# Side-chain swaps in a minibinder against phosphoglycerate mutase

The target was 2,3-bisphosphoglycerate-dependent phosphoglycerate mutase from Actinomycetes.

Target sequence: MIETTGARAWLIRHGESESNAGLPTNGPGAAPLTPRGRAEAEAAAGAFAAAPDLIVASAFVRARETALPTMARFPDVPCEEWPVEEFTYLGALHGPRTTNAERRPHAEAYWRRADPRYVNGGNGESFQDLIDRARAFLDRLAARPDDGLTAVFTHALFIRAVLWTLTTGITAPDSDAMRAFHRYTGSTIVPNGTIVELRLGGPYGFAVVAGGPVQPSERLAK

Starting binder: MKEEKVEIIFRYSKEEYAKELYESIKEFFKENNLEERLRGLKIEKKDGKNTVEYLVNSRFRRER

Modelled complex:
Amino acid sequence: MIETTGARAWLIRHGESESNAGLPTNGPGAAPLTPRGRAEAEAAAGAFAAAPDLIVASAFVRARETALPTMARFPDVPCEEWPVEEFTYLGALHGPRTTNAERRPHAEAYWRRADPRYVNGGNGESFQDLIDRARAFLDRLAARPDDGLTAVFTHALFIRAVLWTLTTGITAPDSDAMRAFHRYTGSTIVPNGTIVELRLGGPYGFAVVAGGPVQPSERLAK
Amino acid sequence: MKEEKVEIIFRYSKEEYAKELYESIKEFFKENNLEERLRGLKIEKKDGKNTVEYLVNSRFRRER
């Protein structure tokens, strides 16, 4: 018998947090969910047709809170913390009680600089560090049993880093690659609560259908 | 190195997001000379969601 699917993951962007709502936050990992974000967390839990084999969350409060309804729905499923936190490229420039709008000029300067090894503010992570985490995540996912589903509660830039790494194969980005990544993030919309499904190994017979209807598939629905 | 097919699926509540992603994927692969890696691209409405699905030949190696 020939295996037709490999390991699967749902990459779930956390629900709306106080930072997304424009409220001041105390560093990159401390923002809790808003009432809307909690509703998005409930919706994510409701999206599972059956229990996943593993629940994974980043250490950041908003990701852990988004995972709680899923954990409550499937109390027998193991839960792990993996290093799938959001890209912390601002470091100390994400100061206490700052808003996204106040941090935007620093973010713009960072991406304009496009230095993959630069560590902003002395204690953030570099772009190379982000790509290293994305590759480590993919290695870890690929080692999971075939046909298993891993539910991963994570963040928009991390999701994009995983997808970009899969697509480009780049492991040691230069400045041009980093600029290409930034353009990629601008066109890859990942709203709060979005579920991105990965299937390593892919389905047989998949074809390009430019603008045409595609027959619904149980694999896409859940 | 062995090619690995990866299916990537986005589901959006808004049709405009799905249409934007669909066009952006085509442009991304073209701009980066990766067209040969894009093996399939679909957009459809399923179960009240606007789904964009694409298949990539990736150089990521899968153990076993």
């Amino acid at each position: 018998m020939i295996e037709t699917t490999g390991a699967r993951a749902w990459l779930i962007r956390h629900g709306e947090s106080e930072s997304n709502a424009g409220l001041p936050t105390n560093g990159p990992g401390a923002a809790p969910l808003t009432p809307r974000g909690r509703a998005e967390a409930e919706a994510a839990a409701g999206a599972f047709a059956a229990a996943p084999d593993l629940i994974v969350a980043s250490a950041f409060v908003r990701a852990r809170e988004t995972a709680l309804p899923t954990m409550a729905r499937f109390p027998d499923v193991p839960c792990e913390e993996w290093p799938v936190e959001e890209f912390t490229y601002l470091g100390a420039l994400h100061g206490p009680r700052t808003t996204n709008a106040e941090r935007r000029p620093h973010a713009e300067a960072y991406w304009r600089r496009a230095d993959p090894r630069y560590v902003n503010g002395g204690n953030g992570e570099s772009f190379q560090d982000l790509i290293d985490r994305a590759r480590a995540f993919l290695d870890r996912l690929a080692a999971r049993p075939d046909d298993g589903l891993t539910a991963v509660f994570t963040h928009a830039l991390f999701i994009r880093a995983v997808l970009w790494t899969l697509t480009t194969g780049i492991t040691a980005p230069d400045s041009d690659a980093m600029r290409a990544f930034h353009r990629y993030t601008g066109s890859t919309i990942v709203p709060n609560g979005t579920i991105v499904e990965l299937r390593l190994g892919g389905p047989y017979g998949f074809a390009v259908v430019a603008g045409g209807p595609v027959q619904p598939s149980e694999r896409l629905a859940k | 190195m062995k090619e690995e097919k990866v299916e990537i699926i986005f589901r959006y509540s808004k049709e405009e997001y799905a249409k934007e992603l669909y066009e952006s994927i085509k442009e991304f692969f073209k701009e980066n000379n990766l067209e040969e890696r894009l093996r399939g691209l679909k957009i459809e409405k399923k179960d009240g969601k606007n789904t964009v699905e694409y298949l990539v030949n990736s150089r990521f190696r899968r153990e076993r």

All structures and binding outcomes here were predicted by computation; none was measured.

## I8→V, F28→L and Y54→N

In the binder's first strand, I8 lay against target L163 and L198. Helix residue F28 covered target W164, T167 and Y184, while third-strand Y54 grazed L163 and Y184.

The mutant ranked far lower, so the starting design remained the template for further swaps. No reliable pose emerged. Shrinking three side chains probably removed too much hydrophobic packing, though no single swap could be blamed.

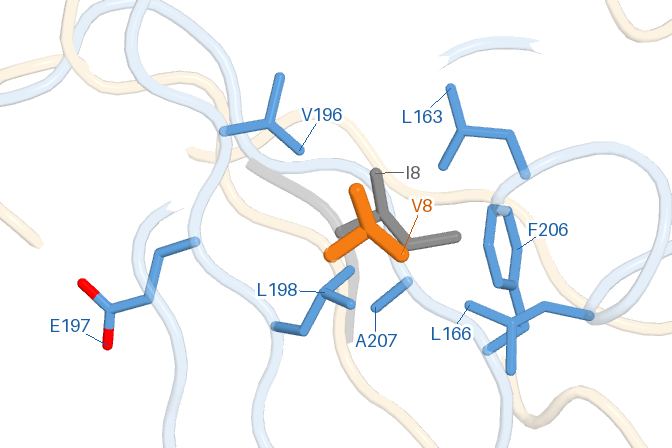
I8→V near target L163 and L198, with the old side chain gray, the new one orange and target residues blue. The close-ups each come from a single predicted structure, whose polar contacts are dashed; the text goes by what most predictions agree on, which may be fewer bonds.

## L21→T

Binder L21, in the helix, rested on target T188. With threonine, predicted affinity rose, and this mutant became the template.

The binder shifted, leaving T21 just brushing target I189, while the backbone of binder F60 gained a hydrogen bond to target R135. A smaller, polar side chain may have let the helix settle better against this loop.

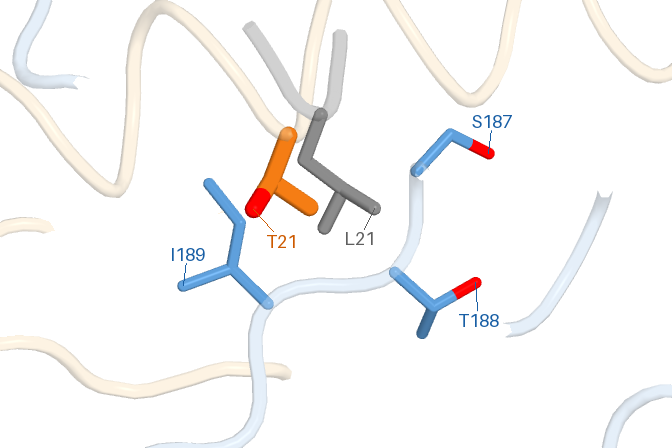
L21→T beside target S187, T188 and I189.

## K5→R, K19→E and F60→L

First-strand K5 made a backbone hydrogen bond with target G201, and helix residue K19 had no lasting contact. Loop residue F60 packed against target L138 and L166, besides bonding to R135.

Predicted affinity fell. R5 added contacts with target G202 and G205, but L60 lost L138 and R135, touching L166 and L200 instead. Losing the aromatic ring was a plausible cause, though not isolated here.

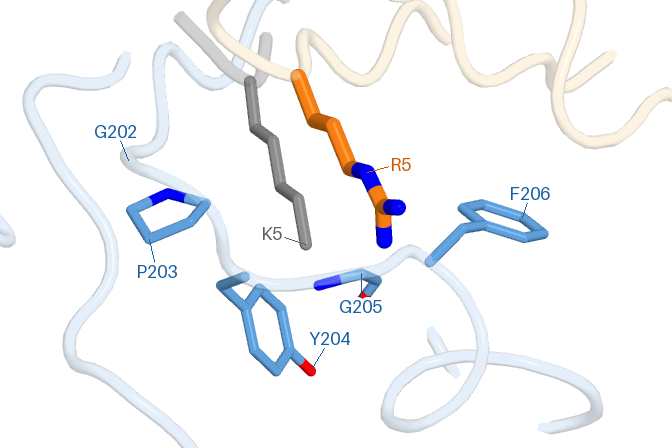
K5→R beside target G202 through F206.

## R11→L, E16→D and Y54→E

Binder R11, in the first strand, formed a salt bridge with target E197. Neither E16 in the helix nor Y54 touched the target consistently.

This mutant ranked far below the template and could not be placed with confidence. Leucine cannot form that salt bridge, and a charge at position 54 may have unsettled the binder's fold.

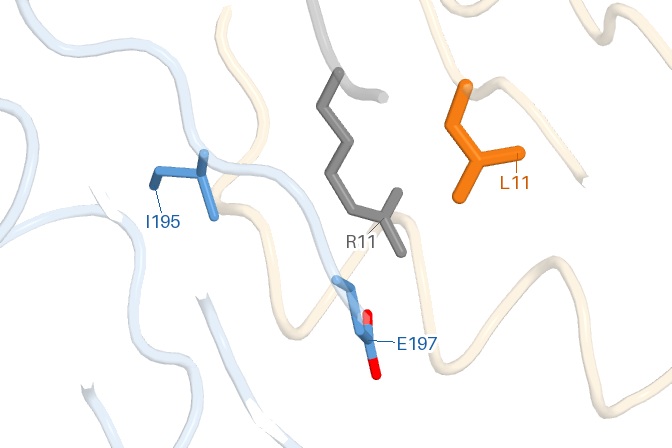
R11→L near target I195 and E197, with the mutant overlaid on the template's pose.

## I8→L

Binder I8 still sat against target L163 and L198. Leucine, despite its equal size, brought a large fall in predicted affinity.

L8 met target T167 and V208 in a shifted pose. The helix gained contacts, but binder K5 and E7 lost their backbone bonds to target G201 and R199. Isoleucine's β-branched shape, which favors strands, probably helped hold that pairing in place.

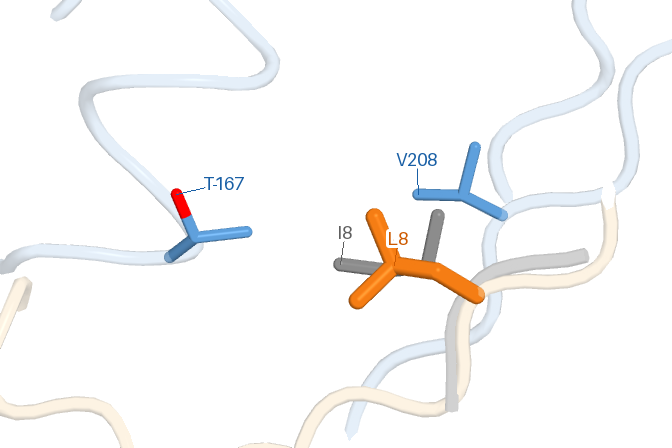
I8→L near target T167 and V208, with the old binder overlaid on the new pose.

## R62→S

Near the binder's C-terminus, R62 only skimmed target R135. Serine left the ranking essentially unchanged and was not kept.

S62 skimmed the same residue. Binder F60 lost its bond to R135 and K5 gained packing on target Y204, so this template seemed to need little from the arginine.

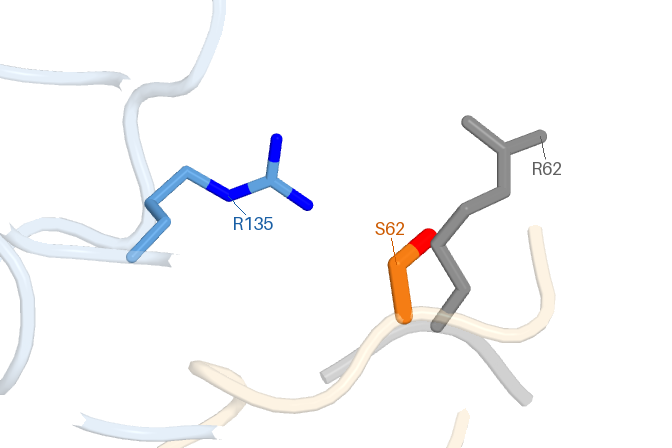
R62→S beside target R135.

## E7→Q, K19→R and E53→K

First-strand E7 paired through its backbone with target R199. K19 and third-strand E53 had no steady partners.

Predicted affinity fell sharply. Q7 kept the pairing, and R19 and K53 found no partners. The bond from binder F60 to target R135 disappeared, but that had also happened harmlessly with R62→S. The contacts did not explain the drop, although added positive charge near target R199 might have contributed.

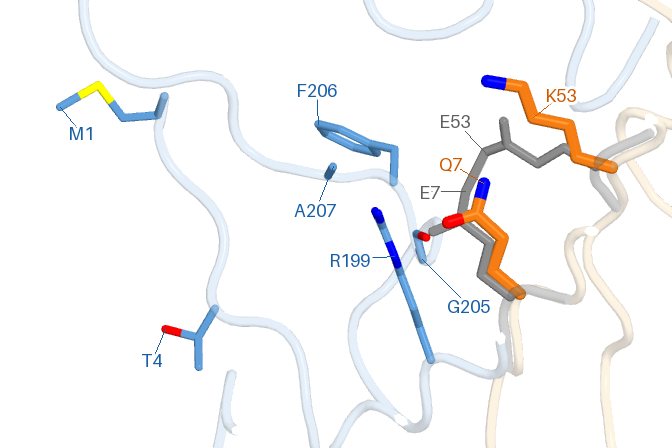
E7→Q and E53→K with target residues including R199 and F206.

## F10→V, L34→M and E44→W

First-strand F10 packed against target L163 and V196, and loop residue L34 against T168. Second-strand E44 made no regular contact.

The combination ranked far lower. V10 reached only V196, M34 grazed target T167, and binder F28 lost its packing on T167. Valine probably left a hydrophobic gap, but the other swaps may have shared the blame.

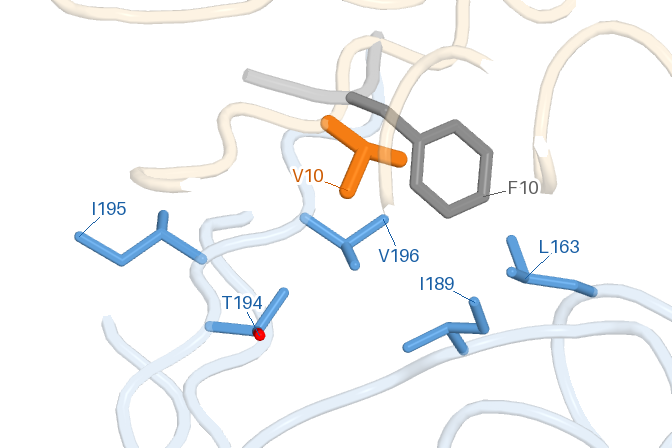
F10→V near target L163 and V196.

## F60→I

Binder F60 lay on target L138 and L166, with its backbone bonded to R135. Isoleucine lowered predicted affinity.

I60 kept both leucine contacts but lost the hydrogen bond, while binder R62 gained a salt bridge to target D146. Together with the earlier L60 mutant, this suggested that a broad ring suited the patch better than a branched aliphatic chain.

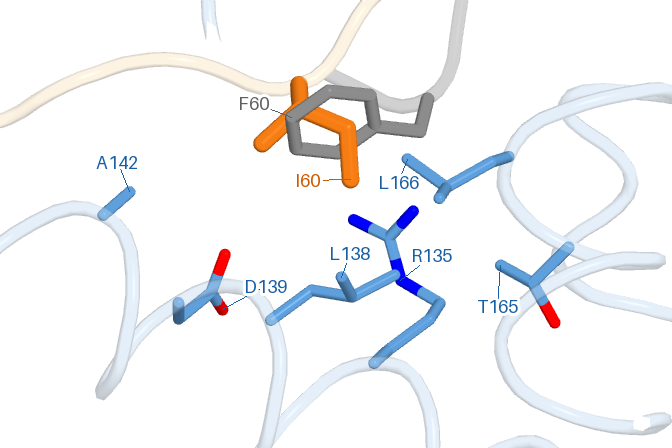
F60→I among target R135, L138 and L166.

## I9→W

First-strand I9 packed on target E197 and shared a backbone bond with it. The tryptophan mutant ranked lower.

W9 kept both interactions and also reached target R199, so lost contacts at this position were not the explanation. The bulky ring may have strained the fit between the strands.

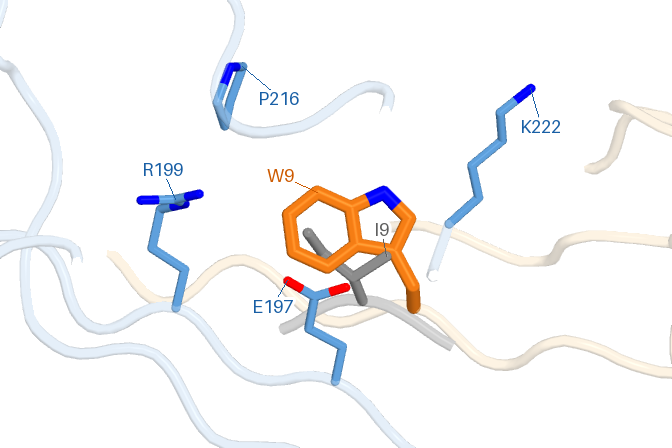
I9→W beside target E197 and R199.

## E3→L, S24→G and L55→T

First-strand E3 had no steady contact. Helix residue S24 touched target S187 and bonded to its backbone, while third-strand L55 packed on target G205 and F206.

Predicted affinity rose, making this the new template. The binder moved, and L3 settled among target L138, A142, L166 and L200, with binder M1 also reaching A142. G24 barely met S187, and T55 lost contact. Leucine covering a hydrophobic patch was a plausible source of the gain, but the swaps were not tested separately.

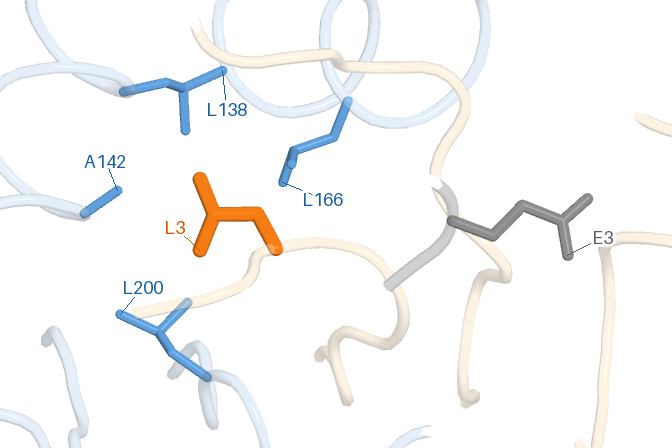
E3→L among target L138, A142, L166 and L200, with the old binder overlaid on the new pose.

## E4→T, N32→E and N57→L

Binder E4 and N57, in the first and third strands, had no stable contacts. Helix residue N32 lightly touched target A180.

The mutant ranked higher and took over as the template. E32 formed a salt bridge with target R183, L57 packed on Y204, and T4 brushed G201 and G202. Binder K5 gained backbone bonds to both glycines. Charge pairing, added packing and fuller strand pairing could each have helped.

The pose also shifted again: binder M1 lost its contacts, L3 now made a backbone bond with target Y204, and F60 covered the L138 patch.

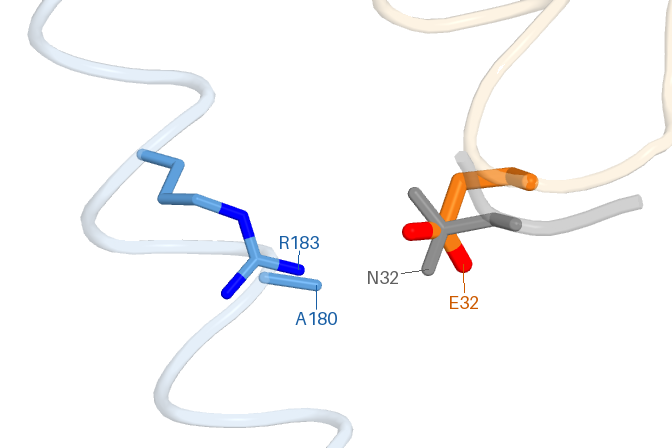
N32→E beside target A180 and R183.

## I25→L, R59→P and F60→Y

Helix residue I25 grazed target T188, and loop residue R59 grazed L166 and G169. F60 packed on target L138, D139, A142 and L166.

Predicted affinity held about level, and the template stayed. L25 packed on T188, P59 on G169, and Y60 added hydrogen bonds to L138 and D139. Binder F28 lost target T167 and T168, which may have offset those gains.

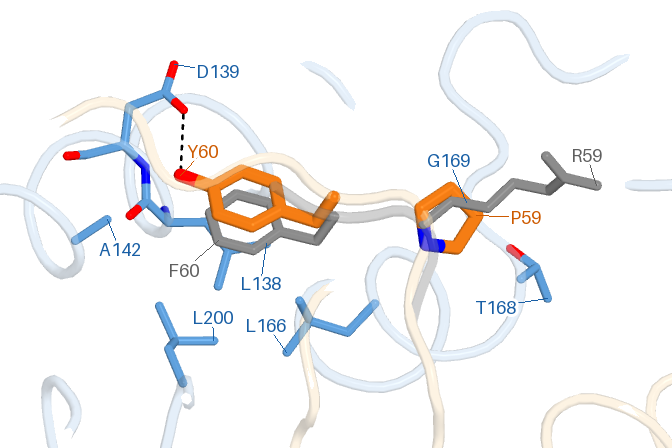
F60→Y and R59→P near target L138, D139, L166 and G169.

## F60→D

Binder F60 covered the mostly nonpolar patch of target L138, D139, A142 and L166. With aspartate, predicted affinity fell.

D60 made no lasting contact, and binder R61 moved in to touch L138 and form a salt bridge with D139. A short acid probably suited neither the leucines nor the negative charge of D139.

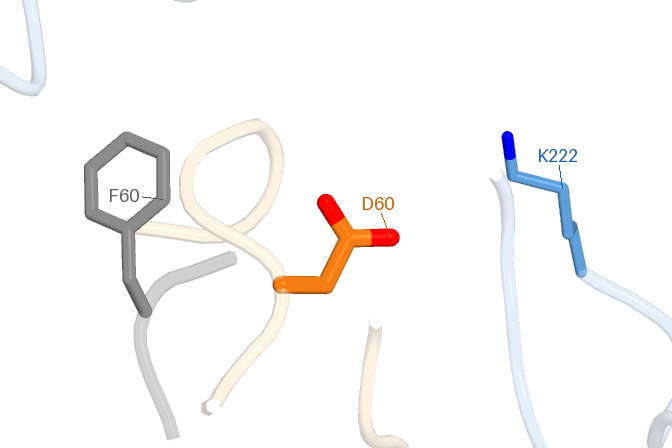
F60→D with target K222, the old binder overlaid on the new pose.

## R59→P

Binder R59 made only glancing contact with target L166 and G169. Proline alone ranked about level with the template and was not adopted.

P59 packed on G169, and binder R64 gained a salt bridge to target D146. The loop apparently tolerated a stiffer backbone without benefiting from it.

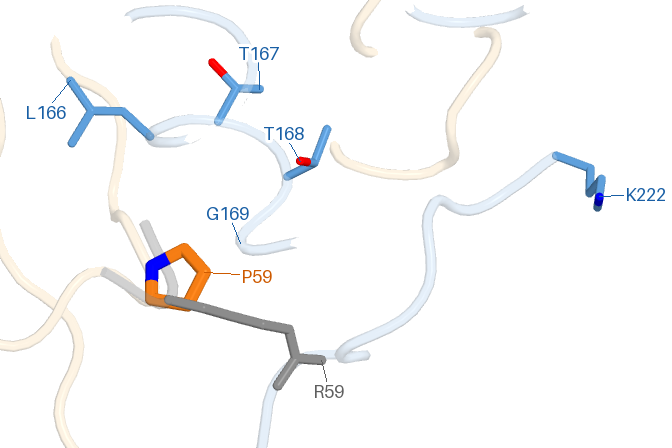
R59→P beside target L166 through G169.

## F60→Y

Binder F60 rested on target L138, D139, A142 and L166. Tyrosine alone made little difference to predicted affinity, so phenylalanine stayed.

Y60 kept most of the packing and hydrogen-bonded to D139 and to the backbones of L138 and D139. The ring seemed to be what mattered, with the new bonds perhaps only repaying the cost of taking a hydroxyl out of water.

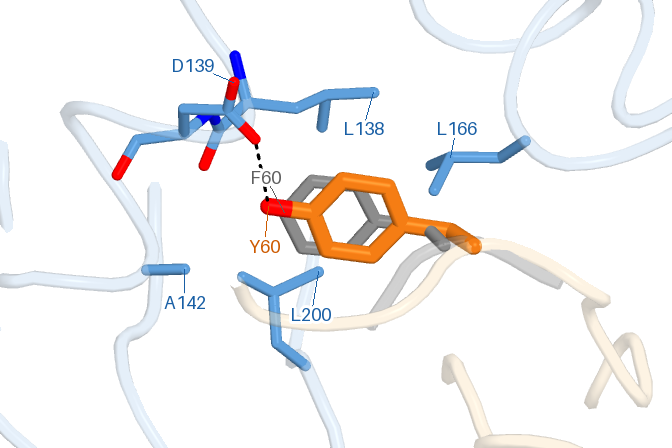
F60→Y among target L138, D139, A142 and L166.

## K5→E, E20→R and F60→Y

Binder K5 bonded to the backbones of target G201 and G202 and packed on Y204. Helix residue E20 rested on target I189, and F60 on the L138 patch.

This mutant ranked lower. E5 lost G202 and Y204, touching target A207 instead. R20 kept I189, Y60 repeated its hydrogen bonds, and binder F28 lost target T168 and A180. Since tyrosine alone had been neutral, one or both charge reversals were the likelier cause.

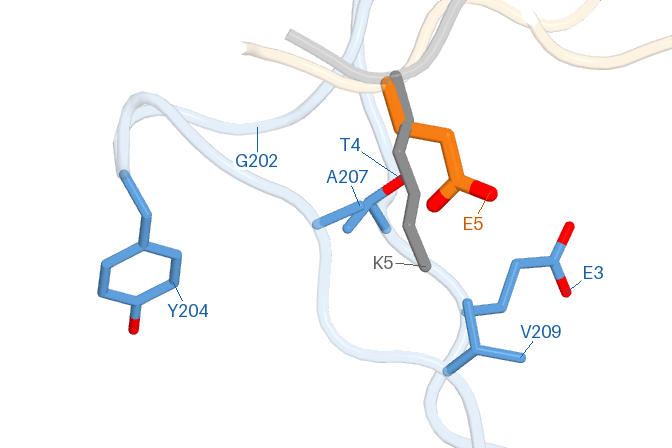
K5→E near target G202, Y204 and A207.

## The resulting design

The best design carried E3→L, E4→T, L21→T, S24→G, N32→E, L55→T and N57→L. It ranked far above the start, with a confidently predicted interface.

Final binder: MKLTKVEIIFRYSKEEYAKETYEGIKEFFKEENLEERLRGLKIEKKDGKNTVEYTVLSRFRRER

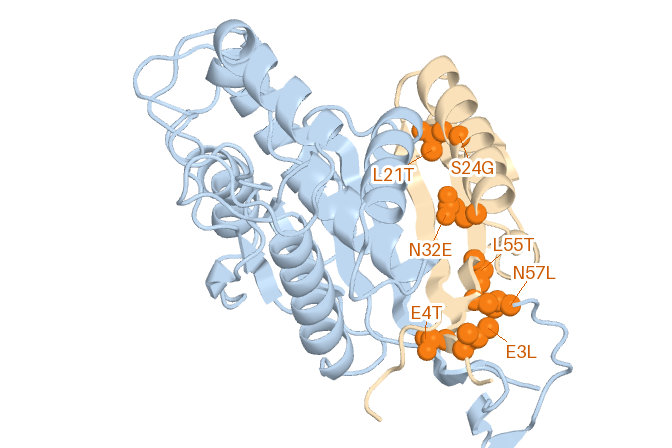
The final complex, with the target pale blue, the binder pale orange and the side chains that differ from the start as orange spheres.

The predictions favored a binder strand paired with target E197 through G202, using the backbones of binder residues 5, 7 and 9. Isoleucine was preferred to leucine at binder position 8, against target L163, and to tryptophan at position 9. Binder F10 and F28 supplied broad hydrophobic faces, the first on target L163 and V196 and the second on W164, T167 and Y184. Binder position 60 favored phenylalanine or tyrosine over target L138, A142 and L166, and position 21 favored a small, polar threonine beside target I189.

Grouped swaps gave weaker support for an arginine at binder position 11 facing target E197, an acid at 32 facing R183, and a leucine at 57 on Y204. The predictions disfavored an aliphatic or acidic residue at 60, as well as combinations that shrank F10 or F28 or removed the charge of E7 or R11. Extra contacts alone often brought no predicted gain.